Side-chain swaps in a nanobody against an integron-associated effector binding domain

The starting design was a nanobody modelled against an integron-associated effector binding protein domain-containing protein. All structures and binding outcomes here were computed, and none was measured.

Target sequence: MFLNILASIRTNNFQDEHCIEKIQALWQEQEGAVKEAFAQGEPVYAVYHDYASDYKGDYSLSICRLTDGELYDFDTSEQTYQVFEADKEDSQAVLHAWQRIWQAEETGELHRDYTIDFEKYDPDQTVAVFVATQKH

Starting nanobody: EVQLVESGGGLVQAGGSLRLSCAASGFTYGYLYTGWYRQAPGKQRVVVASIRLYVLTYYPDSVKGRFTISRDNAKNTVYLQMNSLKPEDTAVYYCAKGVVVKGIAEEHWGQGTQVTVSS

Co-folded model of the target and the binder:
């Protein structure tokens, strides 16, 4: 699929004391665009990219929407993904999905490519985390 | 410091309605998750309504069509409208607000408000 960036930040989960505030502001500034996408029945994507290292390093986070592919910022069509679903009833569902990903990575059960990963937010209330995996 | 204060609970007859309010203070911007939970005596706390990304609402089947979550950003307040109340809706109701970012969570809960539905 082809994605275009609406807005971006750069942060670090462990070393940026303003990480949470930056992410909240990013989403709030895009509230209108998010509402428009959902009203059209379209998902919204939170895309993690330009990793400095593994999950402990700096990364960029971009809010994205689907595009027709004529002009695009990301192309996911050539990447293999493993999907981690978020529980709708869990207030911390996205956190718990990422914790499962990191645990699987640390144990060697998951081999991440660190190209681009994304969270998909669907109008039907489904949330899932897609992590790029290495091919064997 | 973020504080959440629930109000609007009380005693109501079966078939009646209540509107709960959750006022938030001490934060600088809107949270990506807001939810209403309830806990009956001897039971686990369970979700009864939630909003993600300002617009994605969820209701379990036990309350769908009877309960409505809404928000007023100008007042920094979230509401739970409860209609057609049943005795089994008797519980302490809690609001929660949170943001979950890749590996960092911030979540806040109110102290709860009692709702009692008499037959």

Numbering runs sequentially along each chain, not by an antibody scheme. Of the three binding loops, CDR1 lay against the target helix carrying Q24 and W27, CDR2 covered target W27, F38 and Y121, and CDR3 reached toward target N13, Y48 and W98. Each mutant was compared with the parent, meaning the best design so far.

K102G, in CDR3, was predicted to bind more tightly and became the parent. The lysine had rested against target Y48, W98 and W102 and hydrogen-bonded to Y51, but sat near the like charge of target R112. Glycine kept a backbone hydrogen bond to target N13 and added others to Y48 and E119, which may have outweighed the lost packing.

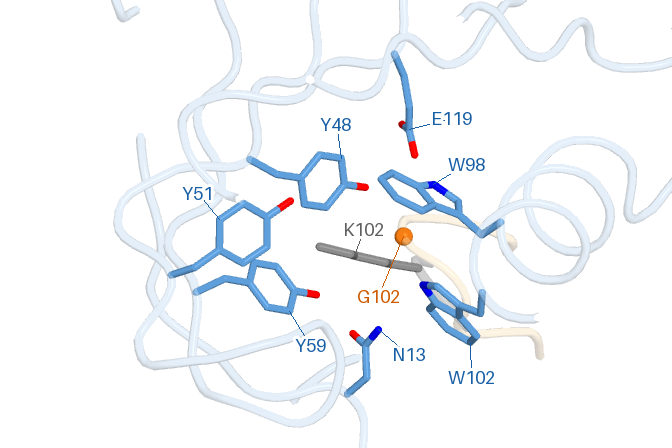
K102G, with the old side chain in gray, the new residue in orange, and target residues including N13, Y48 and E119 in blue. In every panel, a dashed line is a polar contact in that particular model; the description keeps to bonds found in a majority of the models.

L56Y/A105M weakened predicted binding and was dropped. In CDR2, tyrosine kept the leucine's contact with target F38 and traded P123 for Y121, D122, Q125 and V127. In CDR3, methionine reached target Q92 as well as L95. However, the nanobody lost contacts with target Q28, E89 and D90, so the added bulk may have disturbed the fit elsewhere.

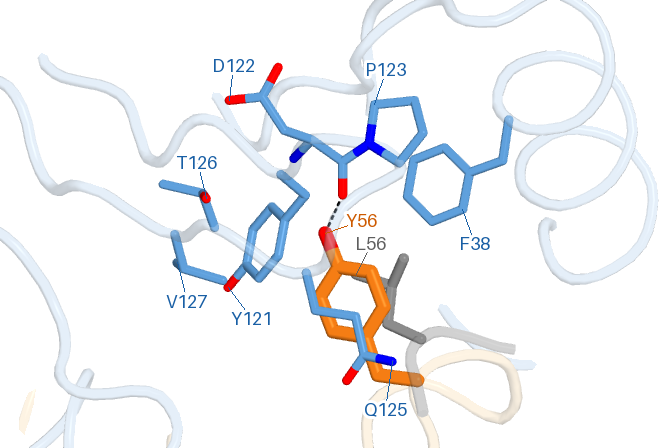
L56Y beside target F38, Y121, D122 and P123.

G102K/I104Y left predicted binding about the same, so the parent stayed. The restored lysine exchanged backbone bonds to target Y48 and E119 for its former aromatic packing, while tyrosine kept target I20 but lost N13. New contacts with target Q24 and Q125 may have compensated.

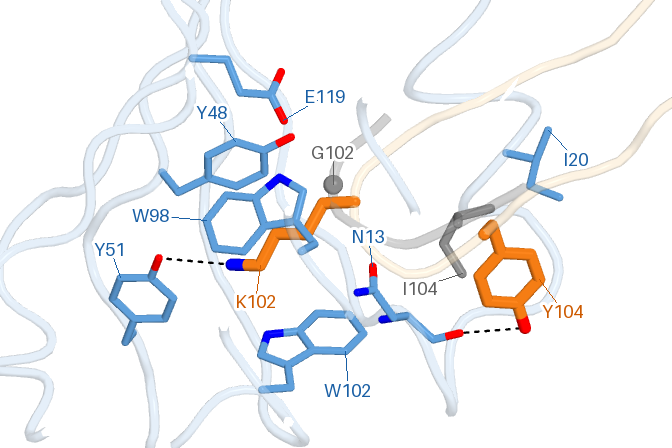
G102K/I104Y among target N13, I20, Y48 and W98.

R52Y/G102K was predicted to bind more weakly and was not kept. In CDR2, arginine's hydrogen bond to the target D90 backbone gave way to tyrosine packing against V94 and Y121. The nanobody shifted, its L32 left target W27, and the lysine only grazed target N13 and F14. Neither swap could be blamed alone.

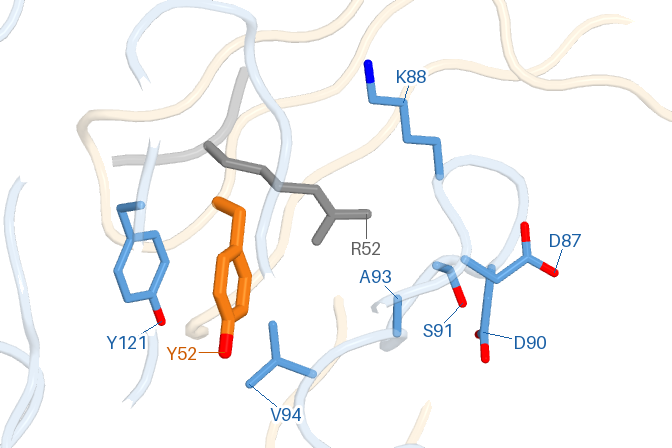
R52Y near target D90, V94 and Y121.

A105I lowered predicted affinity, leaving the parent in place. The alanine had sat against target L95, and the mutant could not be placed reliably on the target. A branched side chain may need more room than this CDR3 site offers, though no contacts were available to confirm that.

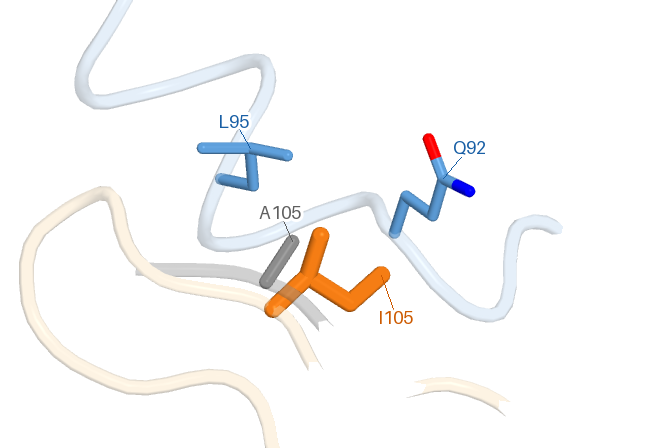
A105I with target Q92 and L95.

Y33T/R52S made little difference to predicted binding and was not adopted. In CDR1, tyrosine packing against target S91 was replaced by a threonine hydrogen bond to Q92, while the serine lost arginine's bond to target D90. The nanobody settled differently, gaining contacts with target I20, Q24 and S91 that perhaps balanced its losses.

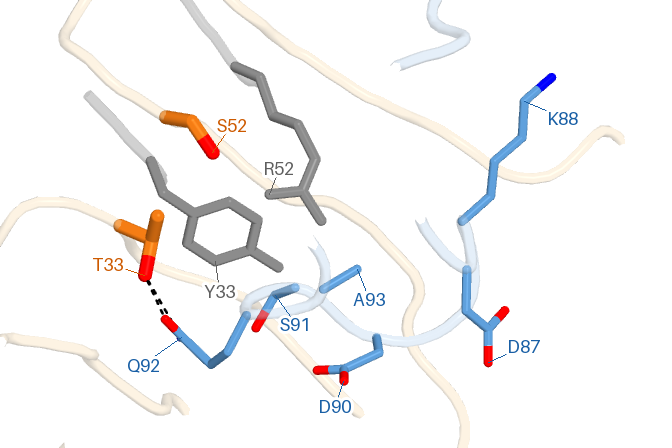
Y33T/R52S near target D90, S91 and Q92.

L53D/Y58S was predicted to bind far more weakly and was discarded. In the parent's CDR2, L53 lay against target W27, F38 and Y121, and Y58 contacted target K88 and hydrogen-bonded to E89. No trustworthy arrangement emerged for the mutant. Burying a charge among aromatic rings is usually costly, but removing the tyrosine could also have mattered.

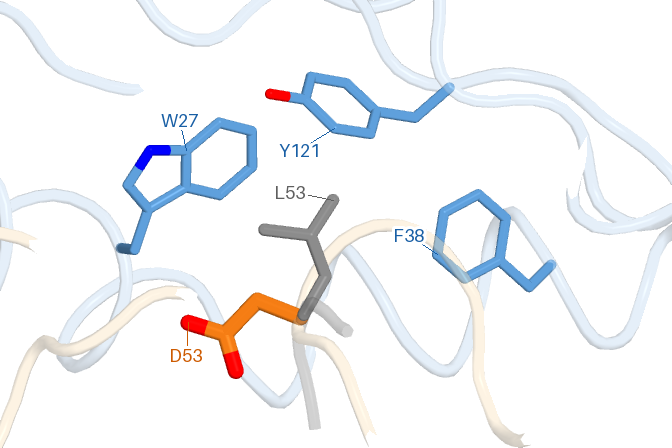
L53D laid onto the parent's pose, with target W27, F38 and Y121.

Y54F/V101A was predicted to bind far more tightly and became the parent. The CDR2 tyrosine had touched target W27 and E31 and hydrogen-bonded to the Q28 backbone. Phenylalanine instead lay along target Q28, E31, V34 and K35, where valine and the carbon stems of polar side chains can accommodate a nonpolar ring. In CDR3, alanine gave up most of valine's contact with target I23. Nanobody Y29 gained target I20 and E21, while nanobody V99 and V100 lost contacts. The interface seemed to have rearranged favorably, but the two swaps' shares could not be separated.

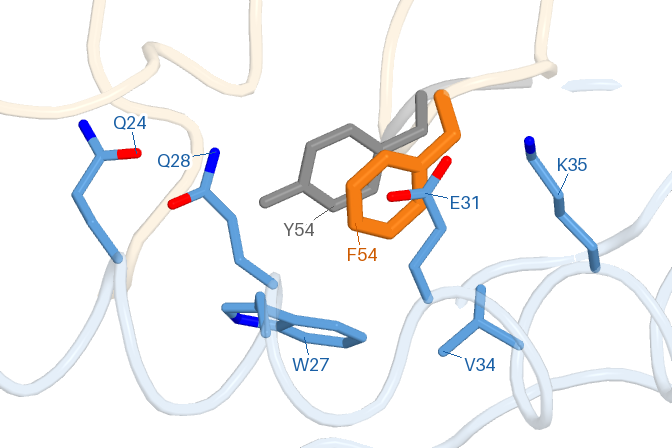
Y54F along target Q28, E31, V34 and K35.

With Y29L/V100F, predicted binding weakened and the parent stood. The CDR1 tyrosine had spanned target I20, E21 and Q24, whereas leucine only brushed Q24. In CDR3, phenylalanine met target S91 and Q92 in place of valine's partner, Y121. Lost coverage of the helix was one plausible cost.

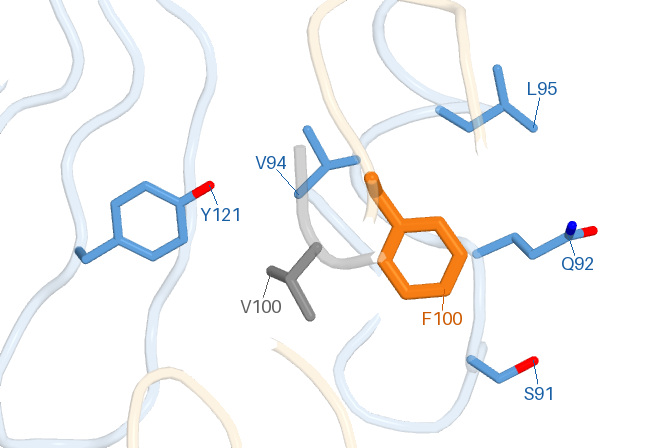
V100F near target S91, Q92 and Y121.

G103S/I104W, both in CDR3, was also expected to bind more weakly and was set aside. Where glycine had made only glancing contact, serine hydrogen-bonded to target N13 and Y48 and pressed against W98 and W102. Tryptophan merely kept isoleucine's partners, target N13, C19 and I20. Nanobody G102 lost its backbone bond to target Y48, suggesting that the extra contacts came at a price to the loop's fit.

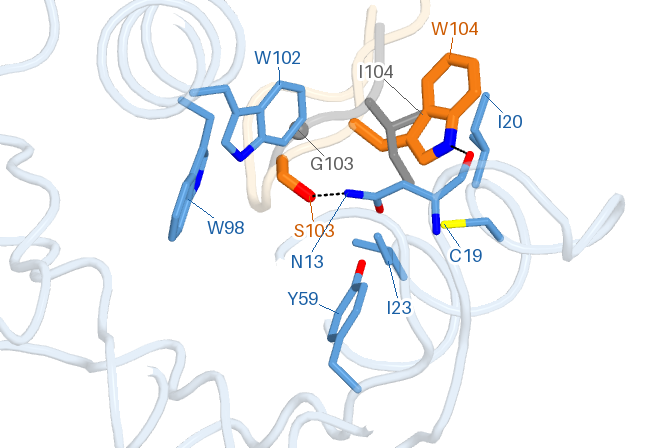
G103S/I104W among target N13, I20, W98 and W102.

Y31T/A105G tightened predicted binding and was carried forward as the parent. CDR1 position 31 scarcely reached target Q24 with either side chain, and glycine loosened the contact with target L95. The gains lay elsewhere: framework Y37 hydrogen-bonded to the target E89 backbone, and nanobody V99 met target Q24. Smaller residues may have let these parts settle closer, although neither swap was tested alone.

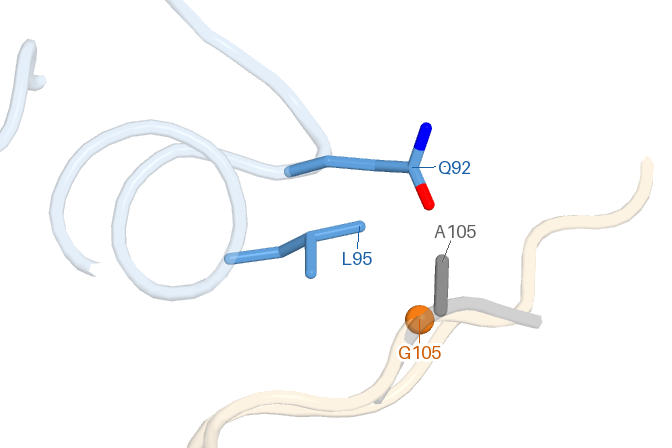
A105G beside target Q92 and L95.

Predicted affinity fell with Y29N/L56T, which was dropped. Asparagine lost the tyrosine's packing against target I20, E21 and Q24. Threonine kept leucine's partners and made a backbone bond to target Q125, but nanobody T57 lost its own. As with Y29L, removing the ring was a plausible but unproven cause.

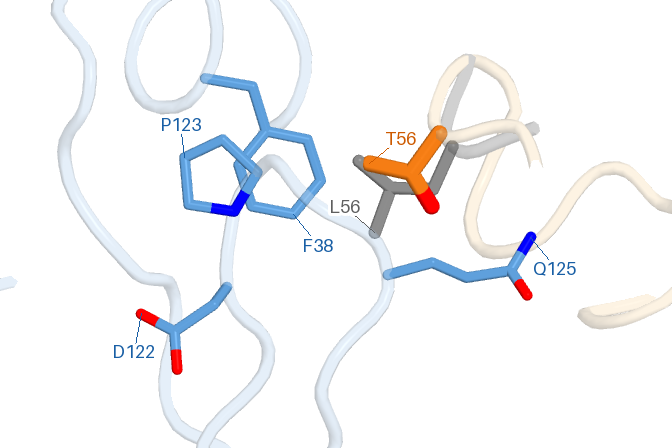
L56T with target F38, P123 and Q125.

R52E/L53I was modelled as binding more weakly, so the parent was retained. Isoleucine preserved the contacts with target W27, F38 and Y121. Glutamate lost arginine's bonds to the target K88 and D90 backbone, and nanobody Y58 let go of target E89. A negative charge probably suited this acidic loop poorly.

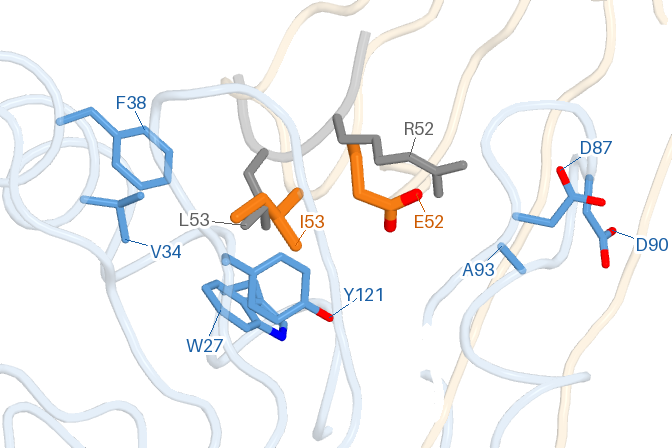
R52E/L53I near target W27, F38, D90 and Y121.

L56I/T57S reduced predicted affinity and was not kept. Isoleucine held target F38 and Q125 but lost P123, and serine lacked threonine's backbone bond to target Q125. Even these conservative changes in shape apparently loosened this edge of CDR2.

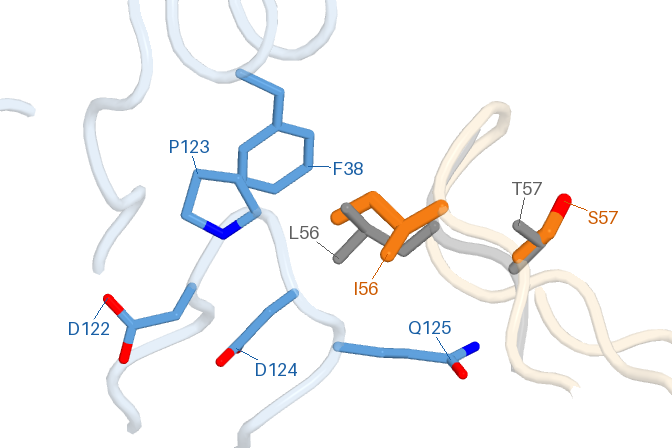
L56I/T57S beside target F38, P123 and Q125.

R52F left predicted binding essentially unchanged and did not replace the parent. Phenylalanine exchanged the bonds to target K88 and D90 for packing against Y121 and V127, and nanobody L32 and V100 gained contacts with target Q24 and W27, respectively. Arginine's hydrogen bonds therefore appeared replaceable.

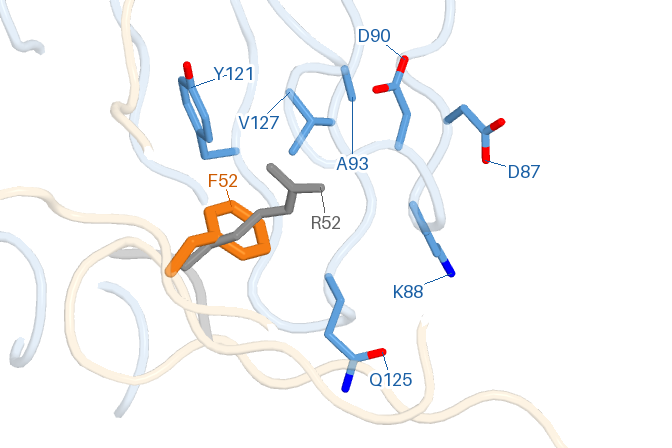
R52F among target K88, D90, Y121 and V127.

The best design overall carried Y31T/Y54F/V101A/K102G/A105G. It had a confidently modelled interface and was predicted to bind far more tightly than the start.

Final nanobody: EVQLVESGGGLVQAGGSLRLSCAASGFTYGTLYTGWYRQAPGKQRVVVASIRLFVLTYYPDSVKGRFTISRDNAKNTVYLQMNSLKPEDTAVYYCAKGVVAGGIGEEHWGQGTQVTVSS

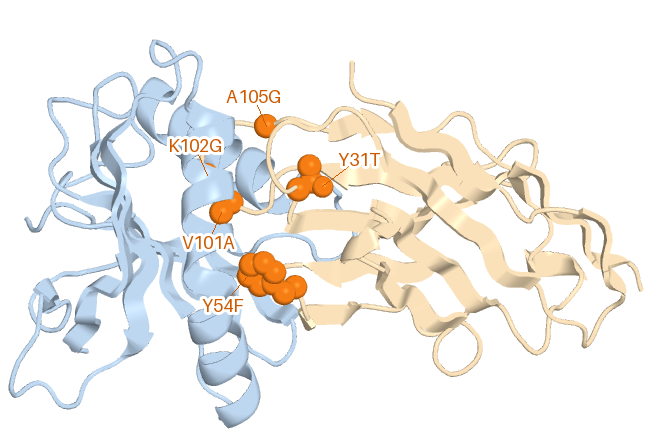
The whole final complex, with the target in pale blue, the nanobody in pale orange, and side chains that differ from the start as orange spheres.

Against this target, the predictions favored a hydrophobic CDR2: L53 on target W27, F38 and Y121, F54 along the target helix from Q28 to K35, and L56 and T57 by target P123 and Q125. They also favored tyrosines at nanobody positions 29, over target I20 to Q24, and 58, beside target E89. In CDR3 they favored small residues at 101, 102, 103 and 105, with the G102 backbone bonding to target Y48 and E119. Most of these preferences rested on paired swaps, and only those at 102 and 105 had support from single ones.

Nanobody position 52 accepted either arginine or phenylalanine. The predictions leaned against acidic residues at 52 or 53, loss of the ring at 29 or 58, replacement of L56, and added bulk at 105, and they often disfavored larger side chains even when those touched more of the target.